The target is bacterial flavodoxin.

Target sequence: MSKILVAYFSASGVTARAAQAIAAAVGGDLYEIAPAQPYTAADLDWTNKQSRSSLEMRDTACRPALAAAVENIQQYDTVFVGFPIWWGIEPRAVDTFLESGDFSGKVMVPFSTSGGSAMPPAERHLREQYPALTWEAGQLVTPRTAGAWAQSALGQ

Starting minibinder: QLSLDEAIELGLEILEELRKRSEQWQGLPPPVKDPLYELIAYMIVEGAKRLRARGEATEERVREMVKEIMKRALQQQ

Predicted complex (target, then binder):
């Protein structure tokens, strides 16, 4: 029986709610891609060019440290990777996660939440940055739509 | 009063309703909408916690909170 990991980064909680719905729908284990330093409201203030989120997204080499490593990654055959779209792509903490373990041979399924951006540019960025990983088609989701989408993505 | 989960869920649903009806929101480009949405959602979650702690987490109070948060956020545009 295939084991499923649902990994997600969430600053506001919207992506976390979508990830929870996916895990419930497909019987997956949840893992929060949690930066060692949680984001505050000030960190999320995009109008401040010196805010943490602004600085991180302008720095393509930024890899925020994570609070905890995922345990027993080898047991999972499928990994959903969820995030809010920030400036068209994944937040830097997601890149830290993808570089922190061996995901070769796993089926990687990206999903995102957004205020207005579509999924394809973020999905393209992931595929281009991590071309050795096996990426399935991703989807922009909401907490309400995420579970049914995930079941469909797995052929369930 | 609503549970914390119920208040958050309702708040995010009200945000969706307001975004659909707001010409100002609809006119924002996606690179502005994405970070603004994250901040608004964050403030709704934190505001729901405060309403819950005060015993004020009713549908009416949640709706008032979301409208004020969105109004303030859009005024900065």

All structures and effects on binding described here are computed, not measured.

The first candidate is W25F/Y37K. Binder Trp25 grazes target Gly115, and binder Tyr37 lies against target Val14, Ser114 and Gly115. This is likely a far poorer binder than the starting design, which remains the baseline. No reliable complex is predicted. Putting a charge where a ring covered Val14 may be costly, but the two edits are not separated.

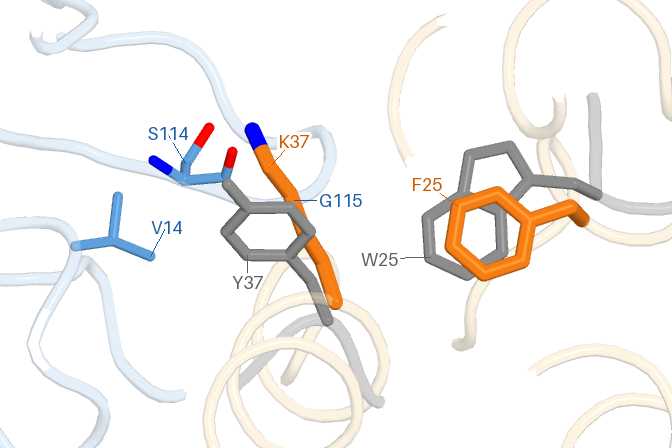
W25F/Y37K overlaid on the baseline pose, with old side chains gray, new ones orange, and target Val14, Ser114 and Gly115 blue. The close-ups each come from a single predicted structure, whose polar contacts are dashed; some don't hold up in repeat predictions, and the text doesn't count them.

V32L/D34E lengthens two binder side chains. Val32 touches target Trp46, while Asp34 hydrogen-bonds to target Ser117 and the backbone of the Gly115–Ser117 loop. The variant is predicted to be less able to bind. Both new residues keep those partners, but binder Lys33, Tyr37 and Tyr42 lose contact with target Gly116, Val14 and Thr40, respectively. Despite some added contact with target Gly115, the extra length may nudge the helix out of place.

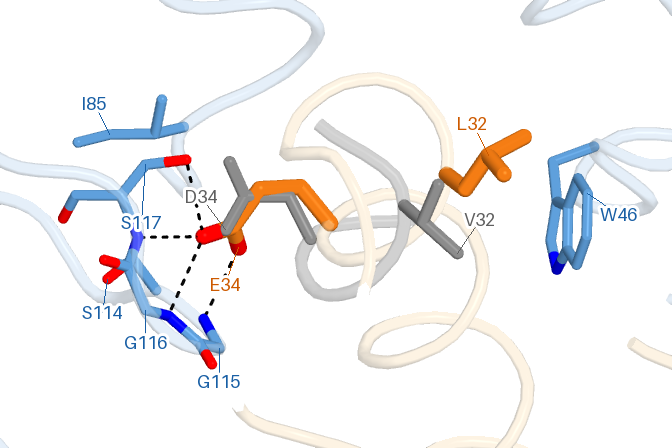
V32L/D34E beside target Trp46, Ile85 and Ser114–Ser117.

R19K/D34A changes binder Arg19, which hydrogen-bonds to the backbone of target Gly115, along with the loop-binding Asp34. With these edits, the binder is expected to hold the target much more loosely. It finds no dependable placement, plausibly because alanine has no side-chain oxygens to accept the loop's hydrogen bonds.

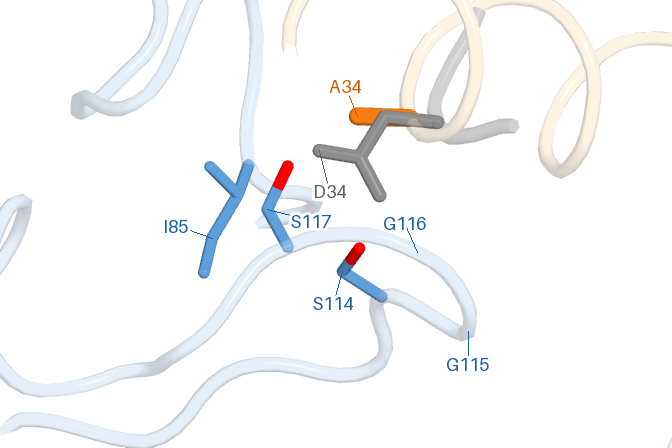
D34A with target Ile85 and Ser114–Ser117.

W25F/D34N/Y42Q alters binder Trp25 and Asp34 at that same loop, plus Tyr42, which rests on target Ser12, Thr40, Ala41 and Leu44. The variant is predicted to bind far worse. Its position on the target is unresolved. Losing either the aspartate's charge or the tyrosine's broad surface could account for this.

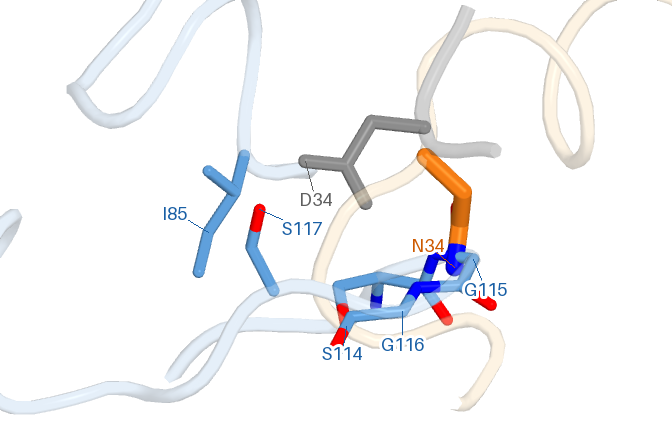
D34N superimposed on the baseline pose near target Ile85 and Ser114–Ser117.

Next, D34N/L39Q puts amides in place of binder Asp34 at the loop and binder Leu39, which touches target Ala41. The computed outcome is a steep decline in binding, with no trustworthy pose. Asparagine is close to aspartate in shape but neutral, so the loop's backbone NH groups may need an anion, although Gln39 could also contribute.

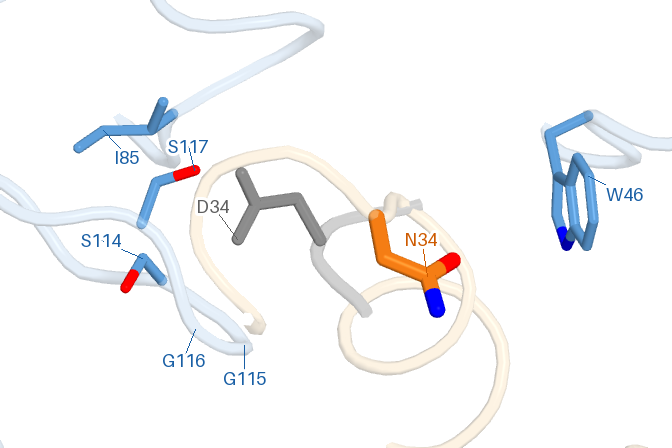
D34N on the baseline pose, with target Trp46, Ile85 and Ser114–Ser117.

E38N replaces binder Glu38, which hydrogen-bonds to target Ser12 and sits against Pro84. It is predicted to be a much poorer binder than the baseline. This edit alone leaves no convincing complex, suggesting that the site needs glutamate's reach, its charge, or both.

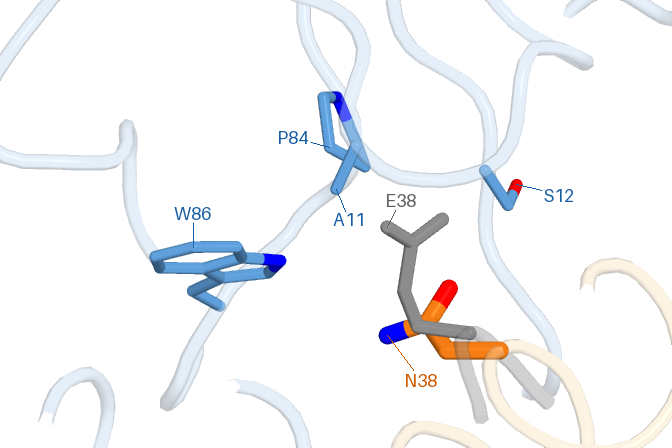
E38N among target Ala11, Ser12, Pro84 and Trp86.

In L36I/K71R, binder Leu36 starts at the edge of target Trp46, and binder Lys71 has no persistent target contact. The variant is modelled as better able to bind. Ile36 now rests on Trp46, while Arg71 still has no steady partner. Isoleucine's branching may fit the indole better, though an indirect effect of Arg71 is possible. Both edits enter the baseline.

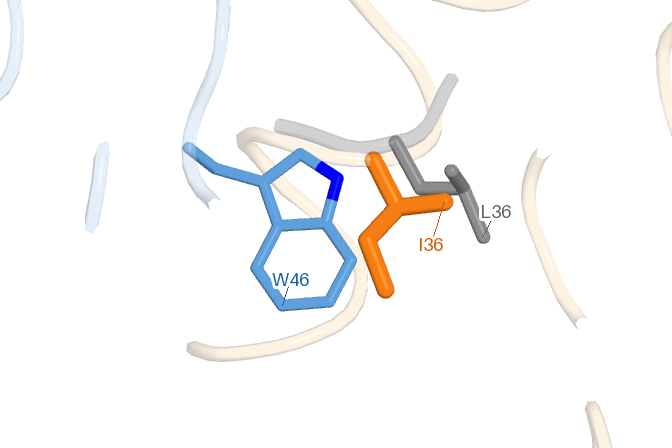
L36I next to target Trp46.

K33N/I36L shortens binder Lys33, which lies on target Gly116, and reverts binder Ile36 at target Trp46. The variant binds far worse, by prediction. Asn33 touches target Gly115 instead, and Leu36 still meets Trp46. A long side chain over Gly116 may matter, but these modest shifts do not explain so large a drop.

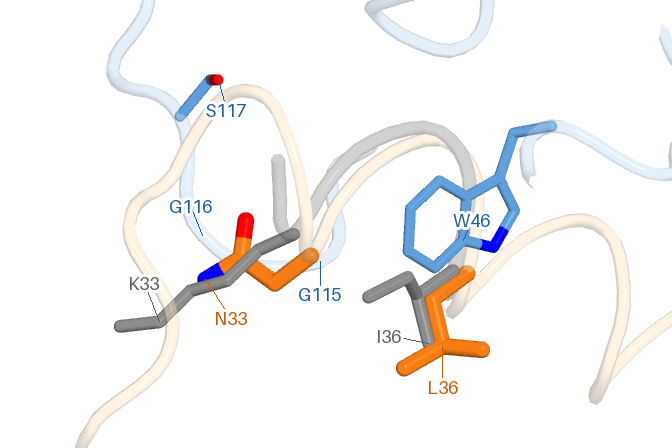
K33N/I36L with target Trp46 and Gly115–Ser117.

The next candidate is E9R/P35R/A73M. In the baseline, binder Glu9 forms a salt bridge with target Arg144, Pro35 touches target Trp46 and Trp87, and Ala73 skims Trp46. The predicted outcome is a decline in binding. Arg9 sits near target Arg17, Arg35 keeps both tryptophans, and Met73 has no lasting contact. Repulsion between Arg9 and Arg17 is a plausible contributor, despite a new hydrogen bond from binder Asp34 to target Ser114.

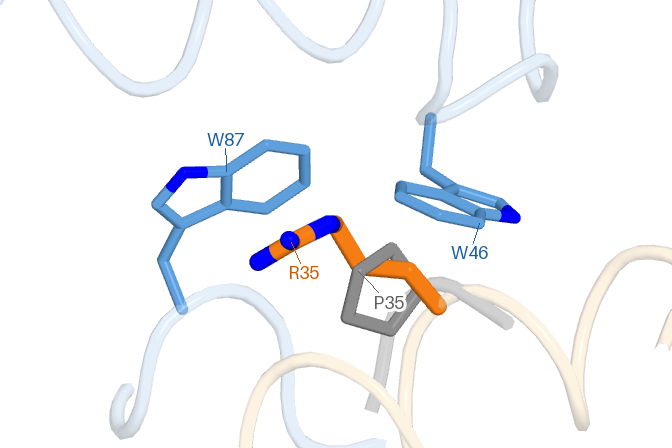
P35R beside target Trp46 and Trp87.

E9D/L12M/M43W changes binder Glu9, paired with target Arg144; Leu12, seated on target Val14; and Met43, just reaching target Ala41. It is expected to be a poorer binder than the baseline. Asp9 pairs with target Arg17 and Trp43 covers Ala41, but Met12 only brushes Val14. Binder Glu38 also loses a hydrogen bond to target Trp86, and binder Tyr42 leaves target Thr40. These losses may outweigh the added packing.

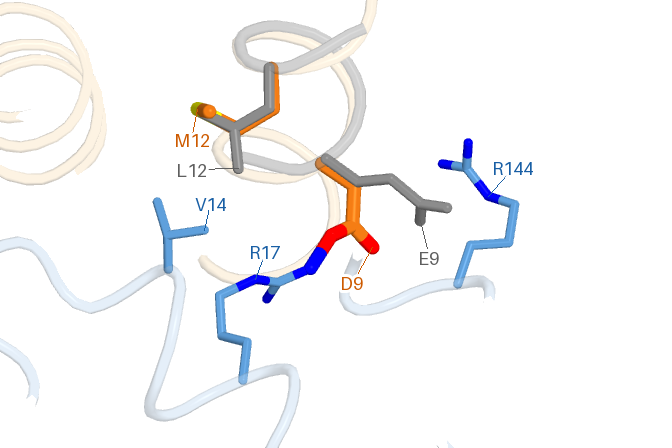
E9D/L12M with target Val14, Arg17 and Arg144.

E9D alone shortens the binder's partner for target Arg144. The variant is predicted to leave the binder about as able to bind, and the baseline is unchanged. Asp9 bridges to target Arg17 instead, apparently an even trade. This points to L12M, M43W or their combination in the previous decline.

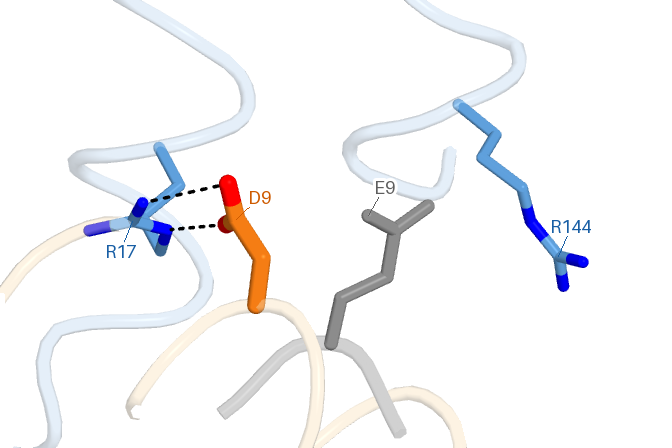
E9D with target Arg17 and Arg144.

R19K/D34A returns on the current baseline. Binder Arg19 still bonds to target Gly115. Binder Asp34 now touches target Ile85 and Trp86 and hydrogen-bonds to the backbone of Trp87, Gly88, Gly116 and Ser117, as well as the Ser117 side chain. Once edited, the binder is modelled as binding far more loosely. Again no credible pose emerges, consistent with the loss of a carboxylate that links two target loops.

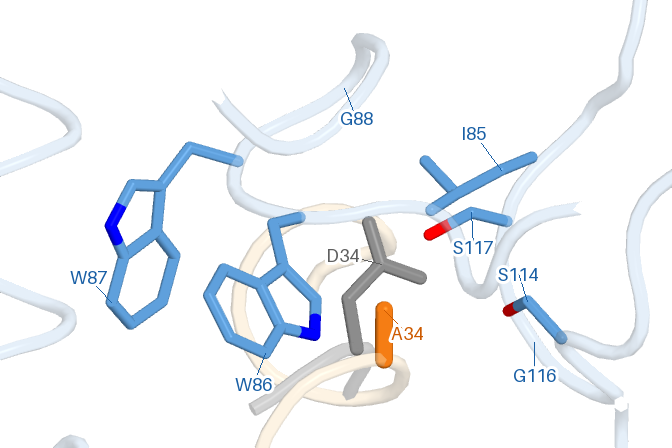
D34A amid target Ile85–Gly88, Ser114, Gly116 and Ser117.

R19K/K33R/P35M edits binder Arg19 at target Gly115, Lys33 at target Gly116, and Pro35 at target Trp46 and Trp87. The variant is predicted to bind better. Lys19 gives up the hydrogen bond, Arg33 stays on Gly116, and Met35 reaches target Trp86 as well as the other two tryptophans. Binder Val32 also regains Trp46. Flexible, nonpolar methionine may fill this aromatic patch well, though its effect is not isolated. Since Lys19 is tolerated here, D34A becomes the likelier cause of the R19K/D34A results. All three edits join the baseline.

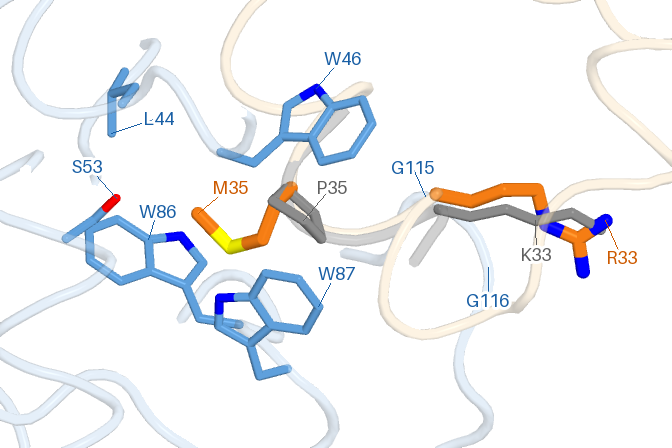
K33R/P35M with target Trp46, Trp86, Trp87, Gly115 and Gly116.

D5L/Y42K replaces binder Asp5, salt-bridged to target Arg17, and binder Tyr42, spread across target Ser12, Thr40, Ala41 and Leu44. The computed result is a large decline in binding. Leu5 hardly reaches Arg17, and binder Ile8 loses it too. Lys42 bonds to the backbone of target Tyr39 but leaves Leu44. Both the missing ion pair and the missing ring may contribute.

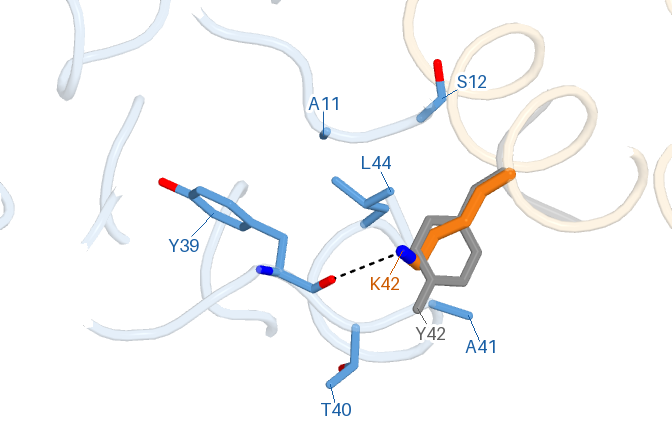
Y42K near target Ser12, Tyr39, Thr40, Ala41 and Leu44.

L39E puts an acid where binder Leu39 meets target Ala41. The prediction is a poorer binder than the baseline. Glu39 lies near target Asp45, so nonpolar packing is probably exchanged for repulsion. Other contacts shift too, including the loss of a salt bridge that binder Glu9 makes with target Arg17 in this baseline.

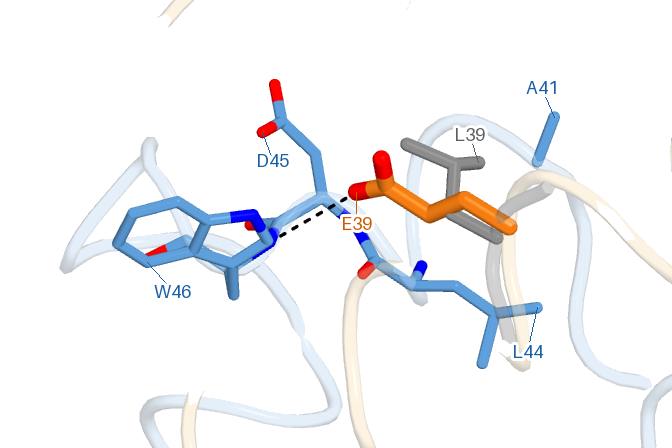
L39E with target Ala41, Leu44, Asp45 and Trp46.

E38K reverses the charge of binder Glu38, which now hydrogen-bonds to target Ser12 and Trp86 and nestles against Pro84 and Trp86. The variant is expected to be far less able to bind. No reliable bound structure results. Lysine's side chain cannot accept hydrogen bonds, and together with E38N this suggests a need for a long, acidic acceptor.

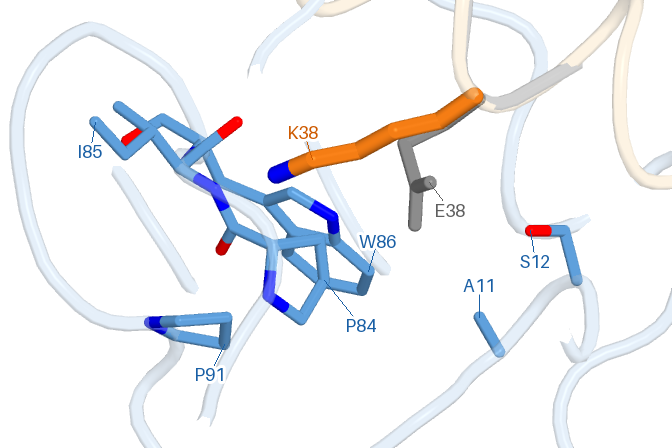
E38K overlaid on the baseline pose near target Ser12, Pro84, Ile85 and Trp86.

W25Y exchanges the ring of binder Trp25, which makes only glancing contact with target Gly115. The predicted outcome is improved binding. Tyr25 hydrogen-bonds to the Gly115 backbone, and binder Asp34 gains a bond to the backbone of target Trp87, although binder Glu9 loses target Arg17. The hydroxyl likely gives the exposed backbone a partner that the indole could not position. The edit is kept.

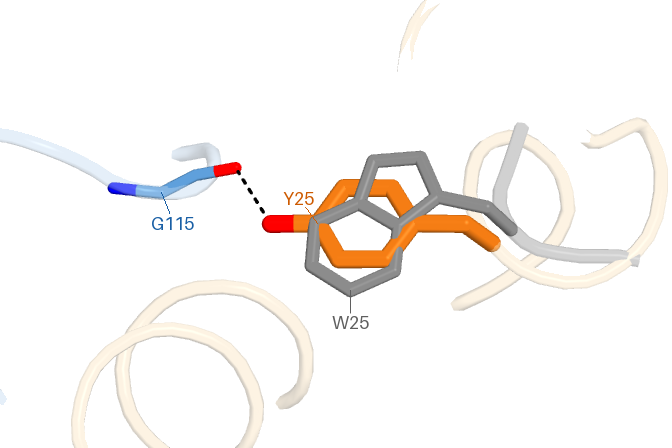
W25Y beside target Gly115.

The best design carries R19K/W25Y/K33R/P35M/L36I/K71R. It is predicted to bind far better than the start, with a confidently modelled interface.

Final sequence: QLSLDEAIELGLEILEELKKRSEQYQGLPPPVRDMIYELIAYMIVEGAKRLRARGEATEERVREMVKEIMRRALQQQ

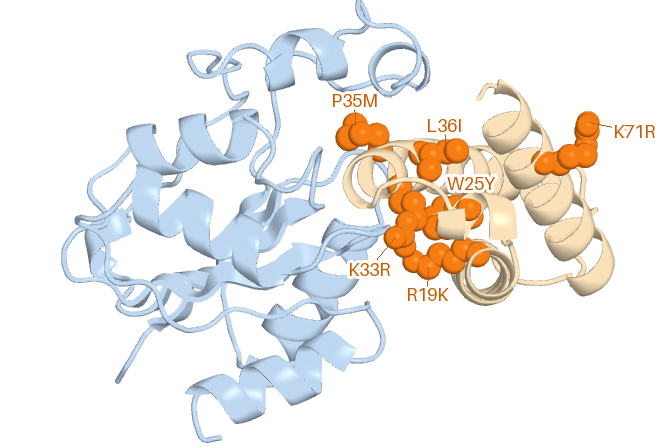
The final complex, with the target pale blue, the binder pale orange, and side chains that differ from the start as orange spheres.

The predictions favor a binder built around two acids on its third helix: Asp34 facing the backbone of target Trp87, Gly88, Gly116 and Ser117, and Glu38 reaching target Ser12 and Trp86. Every candidate that changes either fares worse, though only Glu38 is tested alone. Binder Tyr25 adds a hydroxyl for the backbone of target Gly115.

Around these, the favored design places nonpolar Val32, Met35 and Ile36 on the target's tryptophans, and a long side chain at position 33 over target Gly116. It keeps Leu39 on target Ala41, Leu12 on target Val14, and aromatic rings at binder positions 37 and 42. Most of these preferences are inferred from combined edits. Acids on the first helix suit target Arg17 and Arg144, which pair with binder Asp5 and Glu13 in the final model, and either acid serves at position 9.

The predictions argue against resizing or neutralizing the central acids and against placing negative charge near target Asp45. Less directly, they disfavor positive charge near target Arg17 and flexible polar replacements for binder Tyr37 or Tyr42.